Q: The target is 5-hydroxyisourate hydrolase, and the binder is an antibody Fv.

Target sequence: MNTITTHVLDTAVGKPATGVSISLEQHGSNGWQPVSKGSTDADGRIKDLTPQGLGAGQYRLVADLASFFAASGRETLYASAQIDFVLPEQGGHYHLPFLISPWSWSTYRGS

Starting design: VH: QVQLVQSGAEVKKPGASVKVSCKASGYDFEFYSIHWVRQAPGQGLEWMGKINLYEGTIKYAPRLQDRVTMTRDTSTSTVYMELSSLRSEDTAVYYCARLGNPGQEDVDVWGQGTTVTVSS VL: DVVMTQSPLSLPVTLGQPASISCKSSQSLLSKYGYNALNWFQQRPGQSPRRLIYKASDRASGVPDRFSGSGSGTDFTLKISRVEAEDVGVYYCMQSLQSPYTFGQGTRLEIK

The predicted pose of the binder on its target:
């Protein structure tokens, strides 16, 4: 079984992004379906995003950027940020963070 | 507590339509897909189609796509399957089922079935 | 459409003895993610179907360990190590790799 963690950092202010809604979704025979949802804590993290682990398949993380920036009165180009990824049958740990600002976001594979 | 409750038995004449309801309770209705599967007397199972309530997409079995319509009412947590231009071979028990994606098959729930009889 | 062929279609078994049901598909059910999209369902008399096995070999929650699935690609097997009276019913394989999802013809298991 695989596990996923994420971290949202607000790069415009150099701090963790608190209160960002994140959904983890799986694509399968039924199309996209949610697997887990959460909101980032004070450290910009979600504890136990994958409590039962994930099998092989196609997944995505979807972060609600518009609501986050609106809460602090900041205009943004982005409605959401989305990381599409594939997990293998062999179990592993994958850290997929969001680095966000109102006009730019990125991701990388961490550890 | 999670359950799917279907509407009652129907008797119809050839050429009519039937609309079967499937009411969900005990879970977040819009998180999962609902499938429809039918079984003619003494016969096997036939998949009719699905509605993905999360992304709003619908897929029909090609053999039935001209006659089947699946809809939903989110306010009542109910899905509907309507089959038109009924024929005697449409006599069957019709099941709705919540069926999970790979790795989520433990979420499966089946309705009790609805007998539809098509006769003159 | 993917054609699913079961054998035997009728399976009389003595209580306590093993049972074996074969399912063959007209094309490989191996997904690009490394699992086989093959399912086994049980339908007891007068009841709705229930899933026993998914991914060819994984037991659904609450399914006794006397049920096991095996196989890959196009050839799959459901085994019951010791048949009990409650196992009477019809068993269907189903592919969920591609639409339309298709079932085998069913295997009627009976106690002789």

How does this design sit on the target?

A: The structures, and every gain, loss or neutral effect, are computed estimates rather than measurements. Numbering runs sequentially along each chain.

The antibody gathers around the target's Ser29 to Gly31 loop and the strand that follows. Heavy-chain Ser33, His35, Lys50, Asn52, Leu99 and Asn101 surround target Asn30. Along the strand, heavy-chain Glu55 meets target Trp32, while heavy-chain Phe31 and Tyr54 lie against target Pro34. Light-chain Tyr101 reaches target Ser29, and light-chain Tyr33 covers target Gly57, Gln58 and Val86.

Q: Does changing heavy-chain Phe31 to Leu tend to improve or spoil binding?

A: It is predicted to spoil it. In CDR-H1, Phe31 rests against target Pro34 and Lys37, and its backbone hydrogen-bonds to target Gln33. The mutant has no reliable pose. Leucine is still hydrophobic, but a flat aromatic face probably suits the proline ring and lysine stalk better.

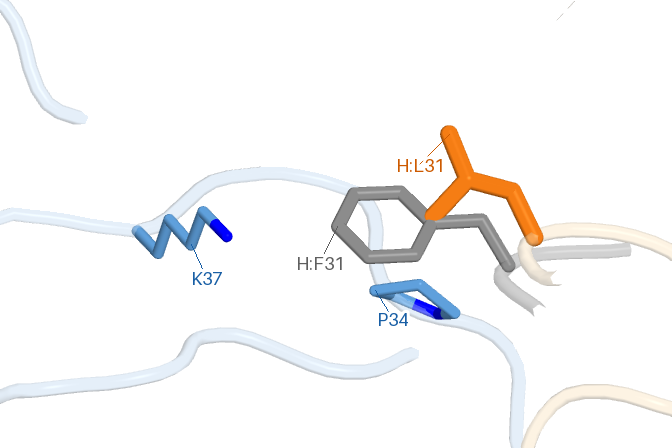
Heavy-chain Phe31 to Leu, with the old side chain gray, the new one orange, and target Pro34 and Lys37 blue. Only one of the repeated predictions is pictured each time, with dashes for its possible hydrogen bonds; the text counts only contacts that most of the models share.

Q: Would heavy-chain Asn52 to Tyr disrupt binding?

A: Yes, modelled binding is disrupted. This CDR-H2 asparagine hydrogen-bonds to the backbone of target Asn30 and Trp32. The mutant cannot be placed with confidence, but a bulky ring seems unlikely to reproduce the bonds of a short amide.

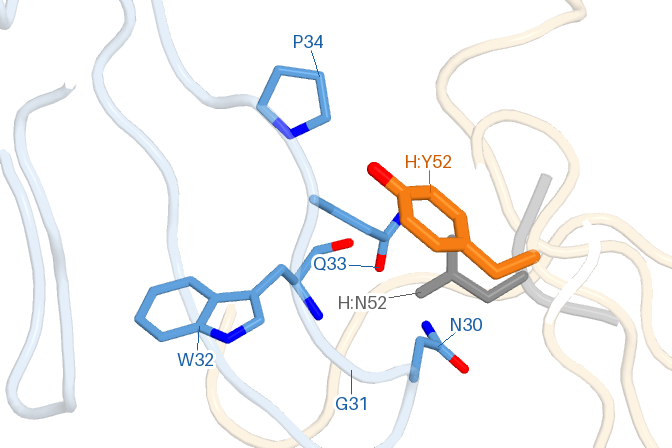
Heavy-chain Asn52 to Tyr, laid onto the earlier design's pose beside target Asn30 through Pro34.

Q: What would you anticipate from heavy-chain Tyr32 to Gly?

A: A predicted decline. Tyr32 only grazes target Gln33, and the mutant's pose is uncertain, so contacts explain little. The ring may support CDR-H1, which glycine would leave more flexible.

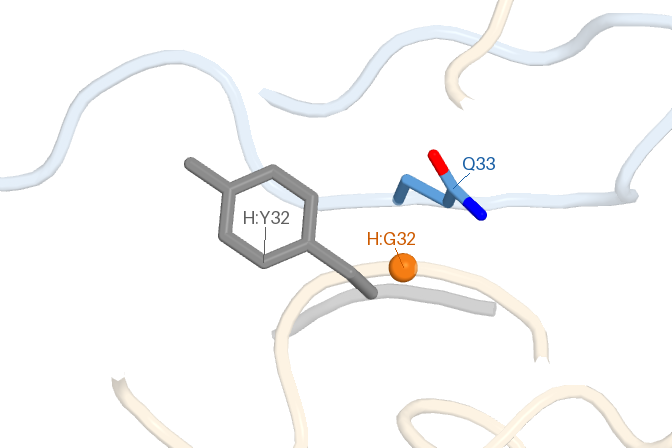
Heavy-chain Tyr32 to Gly, beside target Gln33.

Q: Does heavy-chain Phe31 to Ile help or hurt?

A: It hurts computed binding. No dependable pose shows what replaces the ring's contact with target Pro34 and Lys37. With leucine and isoleucine both falling short, hydrophobicity alone appears insufficient here.

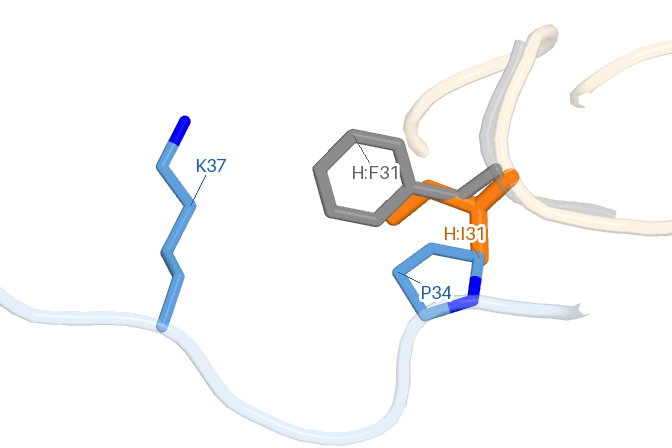
Heavy-chain Phe31 to Ile, beside target Pro34 and Lys37.

Q: Would heavy-chain Glu55 to Pro disturb binding?

A: Yes, severely, according to the prediction. Glu55, in CDR-H2, leans on target Trp32 and hydrogen-bonds to its backbone. The mutant finds no convincing placement. Proline has no polar side chain to make that bond, and its rigid ring may also distort the loop.

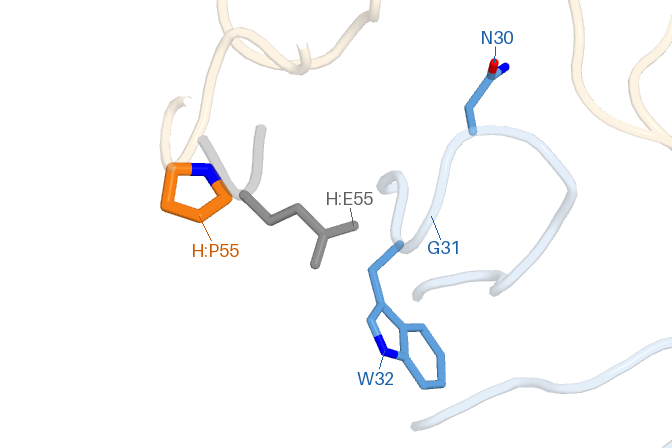
Heavy-chain Glu55 to Pro, laid onto the earlier design's pose beside target Asn30, Gly31 and Trp32.

Q: What would you expect from heavy-chain Leu53 to Thr?

A: A large predicted improvement. Leu53, in CDR-H2, has no consistent target contact, whereas threonine hydrogen-bonds to target Gln33. A small hydroxyl-bearing side chain is a natural partner for that amide.

The pose also shifts. The backbone of heavy-chain Glu30 now bonds to target Gln33, heavy-chain Phe31 reaches target Val35, and heavy-chain Lys50 switches from the backbone of target Ser29 to its side chain. Heavy-chain Ser33 and His35 let go of target Asn30. The benefit may come from this whole rearrangement as well as the new bond. This mutant becomes the working design.

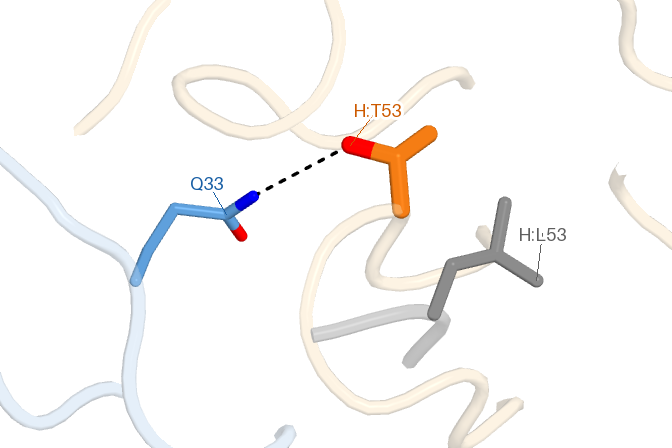
Heavy-chain Leu53 to Thr, beside target Gln33.

Q: On that background, does heavy-chain Asn52 to Tyr improve or spoil binding?

A: It is expected to spoil it badly. Asn52 still holds the backbone of target Asn30 and Trp32 in the shifted pose, and tyrosine again yields no trustworthy arrangement. The shift apparently makes this site no more welcoming to a ring.

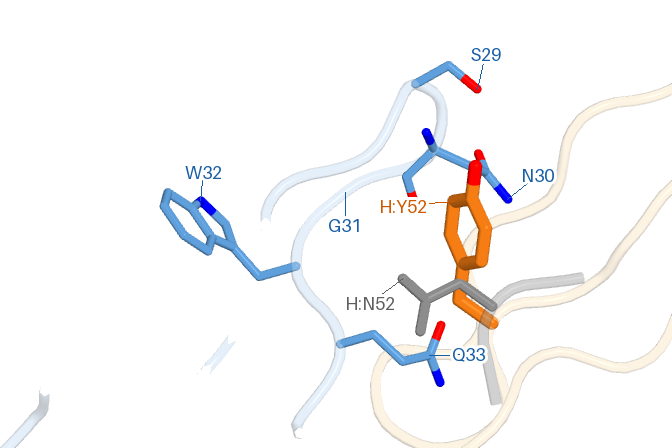
Heavy-chain Asn52 to Tyr, laid onto the earlier design's pose beside target Ser29 through Gln33.

Q: Would heavy-chain Asn52 to Ser disrupt binding?

A: Yes, predicted binding falls sharply. The mutant's placement is unresolved, but serine is small and polar, so bulk cannot be the whole problem at this position. Asparagine's amide, which both donates and accepts hydrogen bonds, probably has the reach and geometry to bridge the target backbone at Asn30 and Trp32.

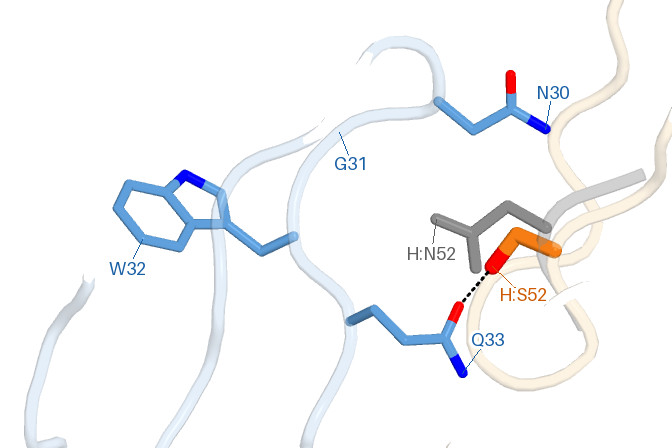
Heavy-chain Asn52 to Ser, beside target Asn30 through Gln33.

Q: What outcome would you anticipate for light-chain Tyr35 to Phe?

A: Essentially no change in computed binding. This CDR-L1 tyrosine just brushes target Glu89, while phenylalanine sits against target Ala56. The hydroxyl seems to contribute little. The working design keeps tyrosine.

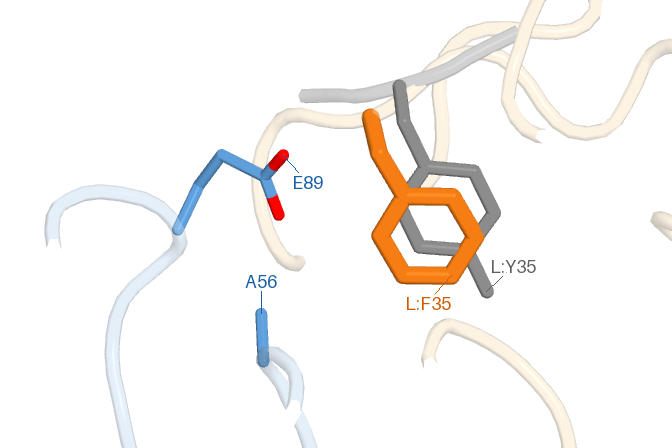
Light-chain Tyr35 to Phe, beside target Ala56 and Glu89.

Q: Does light-chain Asp58 to Asn tend to help or harm binding?

A: It is predicted to help. Neither residue makes a lasting target contact from this CDR-L2 position, so contacts do not explain the gain. Removing a negative charge might have an indirect effect. The change joins heavy-chain Thr53 in the working design.

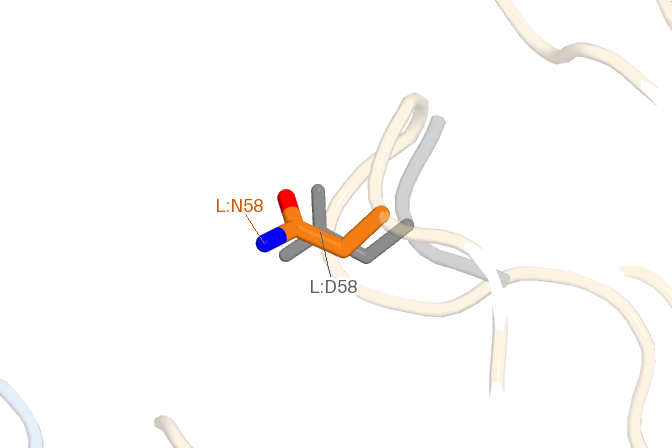
Light-chain Asp58 to Asn, with no target residue close enough to be drawn.

Q: Would heavy-chain Glu55 to Trp upset binding?

A: Yes, the modelled loss is large. In the working design, Glu55 fits against target Gly31 and Trp32 and hydrogen-bonds to the latter's backbone. The mutant has no credible pose. Tryptophan, like proline, lacks a side-chain acceptor, which suggests that this bond matters. Its bulk may add to the trouble.

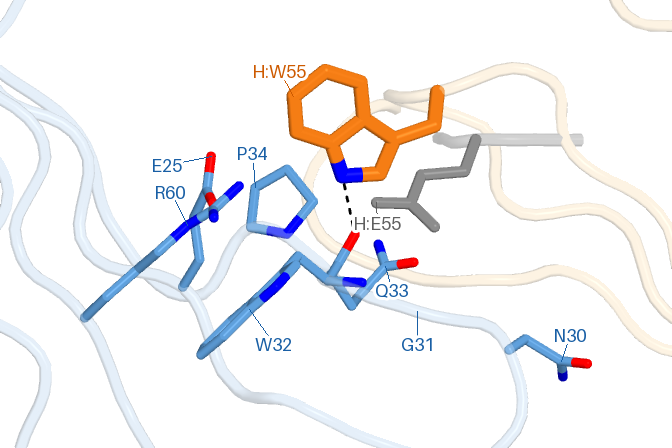
Heavy-chain Glu55 to Trp, with target Glu25, Asn30 through Pro34, and Arg60.

Q: How would you expect heavy-chain Tyr32 to Arg to fare?

A: Predicted binding declines. Tyrosine skims target Gln33, and arginine makes only glancing contact with target Gln33 and Gln52. Elsewhere, the backbone bond to target Gln26 passes from heavy-chain Pro102 to Gly103. Heavy-chain Pro102 gains contact with target Val35, as does light-chain Tyr35 with target Glu89. These exchanges do not clearly explain the decline, though both arginine and glycine fit the idea that tyrosine supports the surrounding loops.

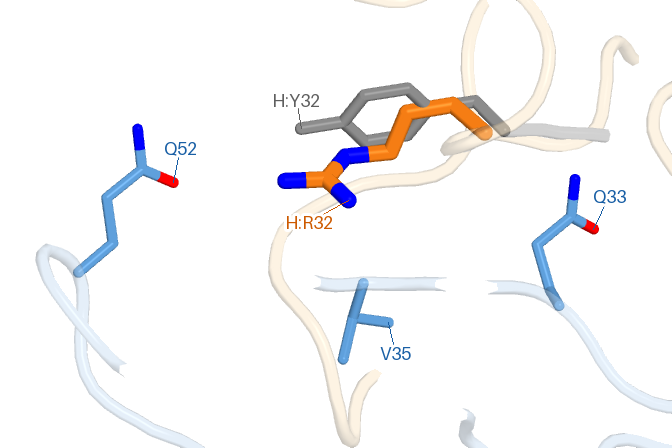
Heavy-chain Tyr32 to Arg, beside target Gln33, Val35 and Gln52.

Q: Does light-chain Ser99 to Asp improve or spoil binding?

A: It improves computed binding. Serine, in CDR-L3, hardly reaches target Ser29, while aspartate hydrogen-bonds to it. The longer side chain offers a carboxylate, a good acceptor for a hydroxyl. Heavy-chain Gln104 also gains bonds to target Gln26 and Tyr59, which may contribute, while the backbone bond from heavy-chain Thr57 to target Asn30 drops out in this comparison. The working design takes on this change too.

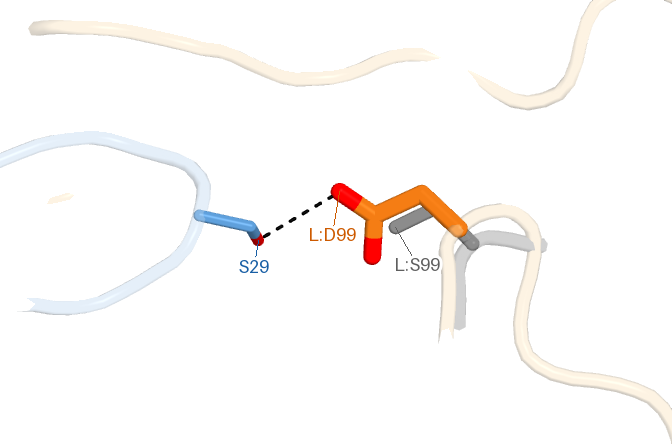
Light-chain Ser99 to Asp, beside target Ser29.

Q: Would light-chain Tyr33 to Gln disrupt binding?

A: Yes, it is expected to weaken. This CDR-L1 ring now spans target Ala56, Gly57 and Val86, whereas glutamine covers only the alanine. A broad aromatic surface probably suits that largely nonpolar patch better than a flexible amide. Heavy-chain Thr57 gains bonds to target Asn30, apparently without making up the difference.

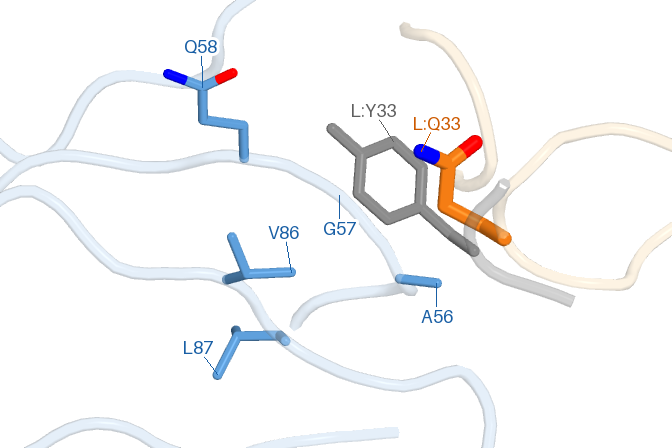
Light-chain Tyr33 to Gln, beside target Ala56, Gly57, Gln58, Val86 and Leu87.

Q: What would you anticipate from heavy-chain Lys50 to Tyr?

A: A steep predicted decline. At this CDR-H2 position, both residues hydrogen-bond to target Ser29 and lie against target Asn30, so the differences appear elsewhere. Light-chain Asp99 loses its bond to target Ser29, and heavy-chain Gln104 loses its bonds to target Gln26 and Tyr59, although heavy-chain Thr57 gains bonds to target Asn30. The ring may crowd this network, or lysine's charge may help position the light-chain aspartate.

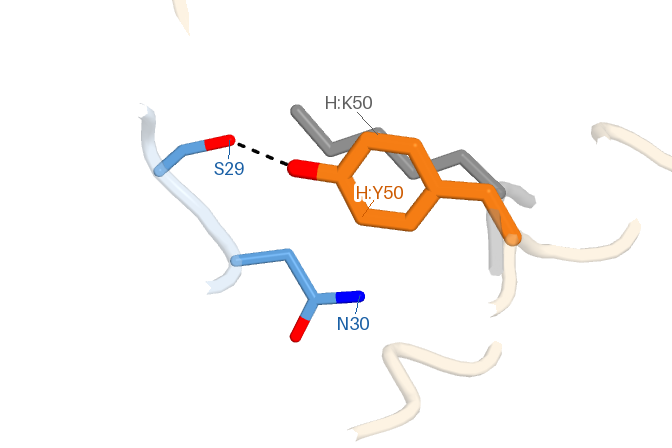
Heavy-chain Lys50 to Tyr, beside target Ser29 and Asn30.

Q: Does heavy-chain Gly103 to Asp help or hurt?

A: It hurts modelled binding greatly. This CDR-H3 glycine lightly touches target Gly55 and Ala56, while aspartate meets target Met1 instead. Heavy-chain Pro102 and Gln104 lose their bonds to target Gln26, and heavy-chain Thr53 loses its bond to target Gln33. New bonds form from heavy-chain Thr57, Asn101 and Gln104 to target Asn30, Gln26 and Gly53, respectively, but seem not to compensate. Glycine's small size or backbone freedom probably lets the loop settle against the target.

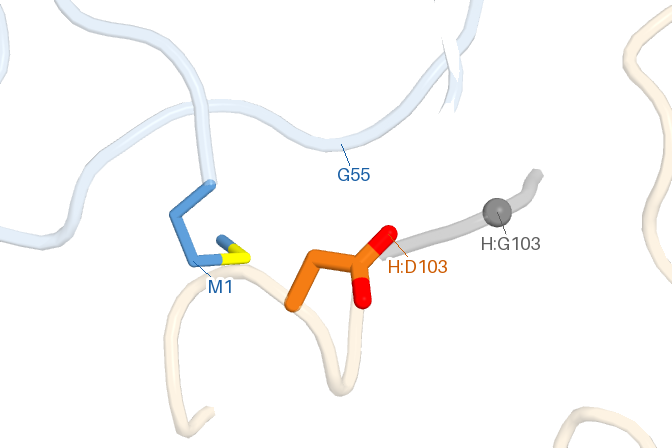
Heavy-chain Gly103 to Asp, with the old binder laid onto the new pose beside target Met1 and Gly55.

Q: Which design ranks highest overall?

A: The one combining heavy-chain Leu53 to Thr, light-chain Asp58 to Asn and light-chain Ser99 to Asp. Its predicted binding is far better than the starting design's, and its interface is modelled with confidence.

Its sequence: VH: QVQLVQSGAEVKKPGASVKVSCKASGYDFEFYSIHWVRQAPGQGLEWMGKINTYEGTIKYAPRLQDRVTMTRDTSTSTVYMELSSLRSEDTAVYYCARLGNPGQEDVDVWGQGTTVTVSS VL: DVVMTQSPLSLPVTLGQPASISCKSSQSLLSKYGYNALNWFQQRPGQSPRRLIYKASNRASGVPDRFSGSGSGTDFTLKISRVEAEDVGVYYCMQSLQDPYTFGQGTRLEIK

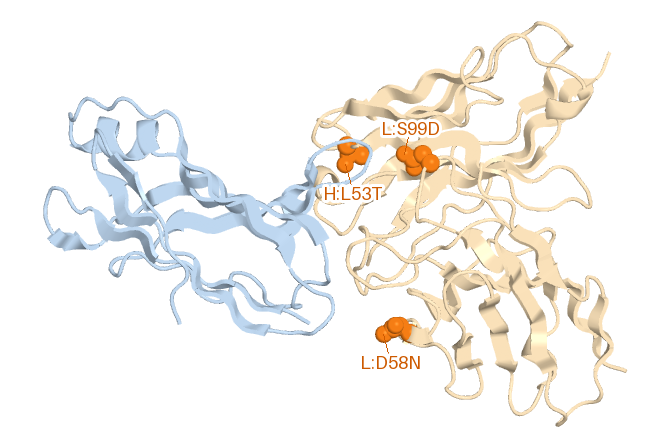
The whole final complex, with the target pale blue, the binder pale orange, and side chains that differ from the start as orange spheres.

Q: What does this target want from a binder?

A: The predictions favor closely fitted polar side chains along target Ser29 to Gln33. Heavy-chain Asn52 and Glu55 supply an amide and a carboxylate for the target backbone, and heavy-chain Thr53 offers a hydroxyl to target Gln33. Heavy-chain Lys50 and light-chain Asp99 share target Ser29. Nearby, heavy-chain Gln104 and the backbone of heavy-chain Pro102 hold target Gln26.

Around that polar core they favor aromatic rings, with heavy-chain Phe31 over target Pro34, Val35 and Lys37, and light-chain Tyr33 over target Ala56, Gly57 and Val86. Light-chain position 35 accepts tyrosine or phenylalanine, and light-chain position 58 does better with asparagine than aspartate for no evident contact reason.

They argue against trading heavy-chain Phe31 or light-chain Tyr33 for nonaromatic residues, putting bulky rings at heavy-chain positions 50, 52 or 55, shortening heavy-chain Asn52 to serine, or replacing heavy-chain Glu55 with proline. They also favor keeping heavy-chain Tyr32 and Gly103, which make little contact themselves but may shape the loops that do.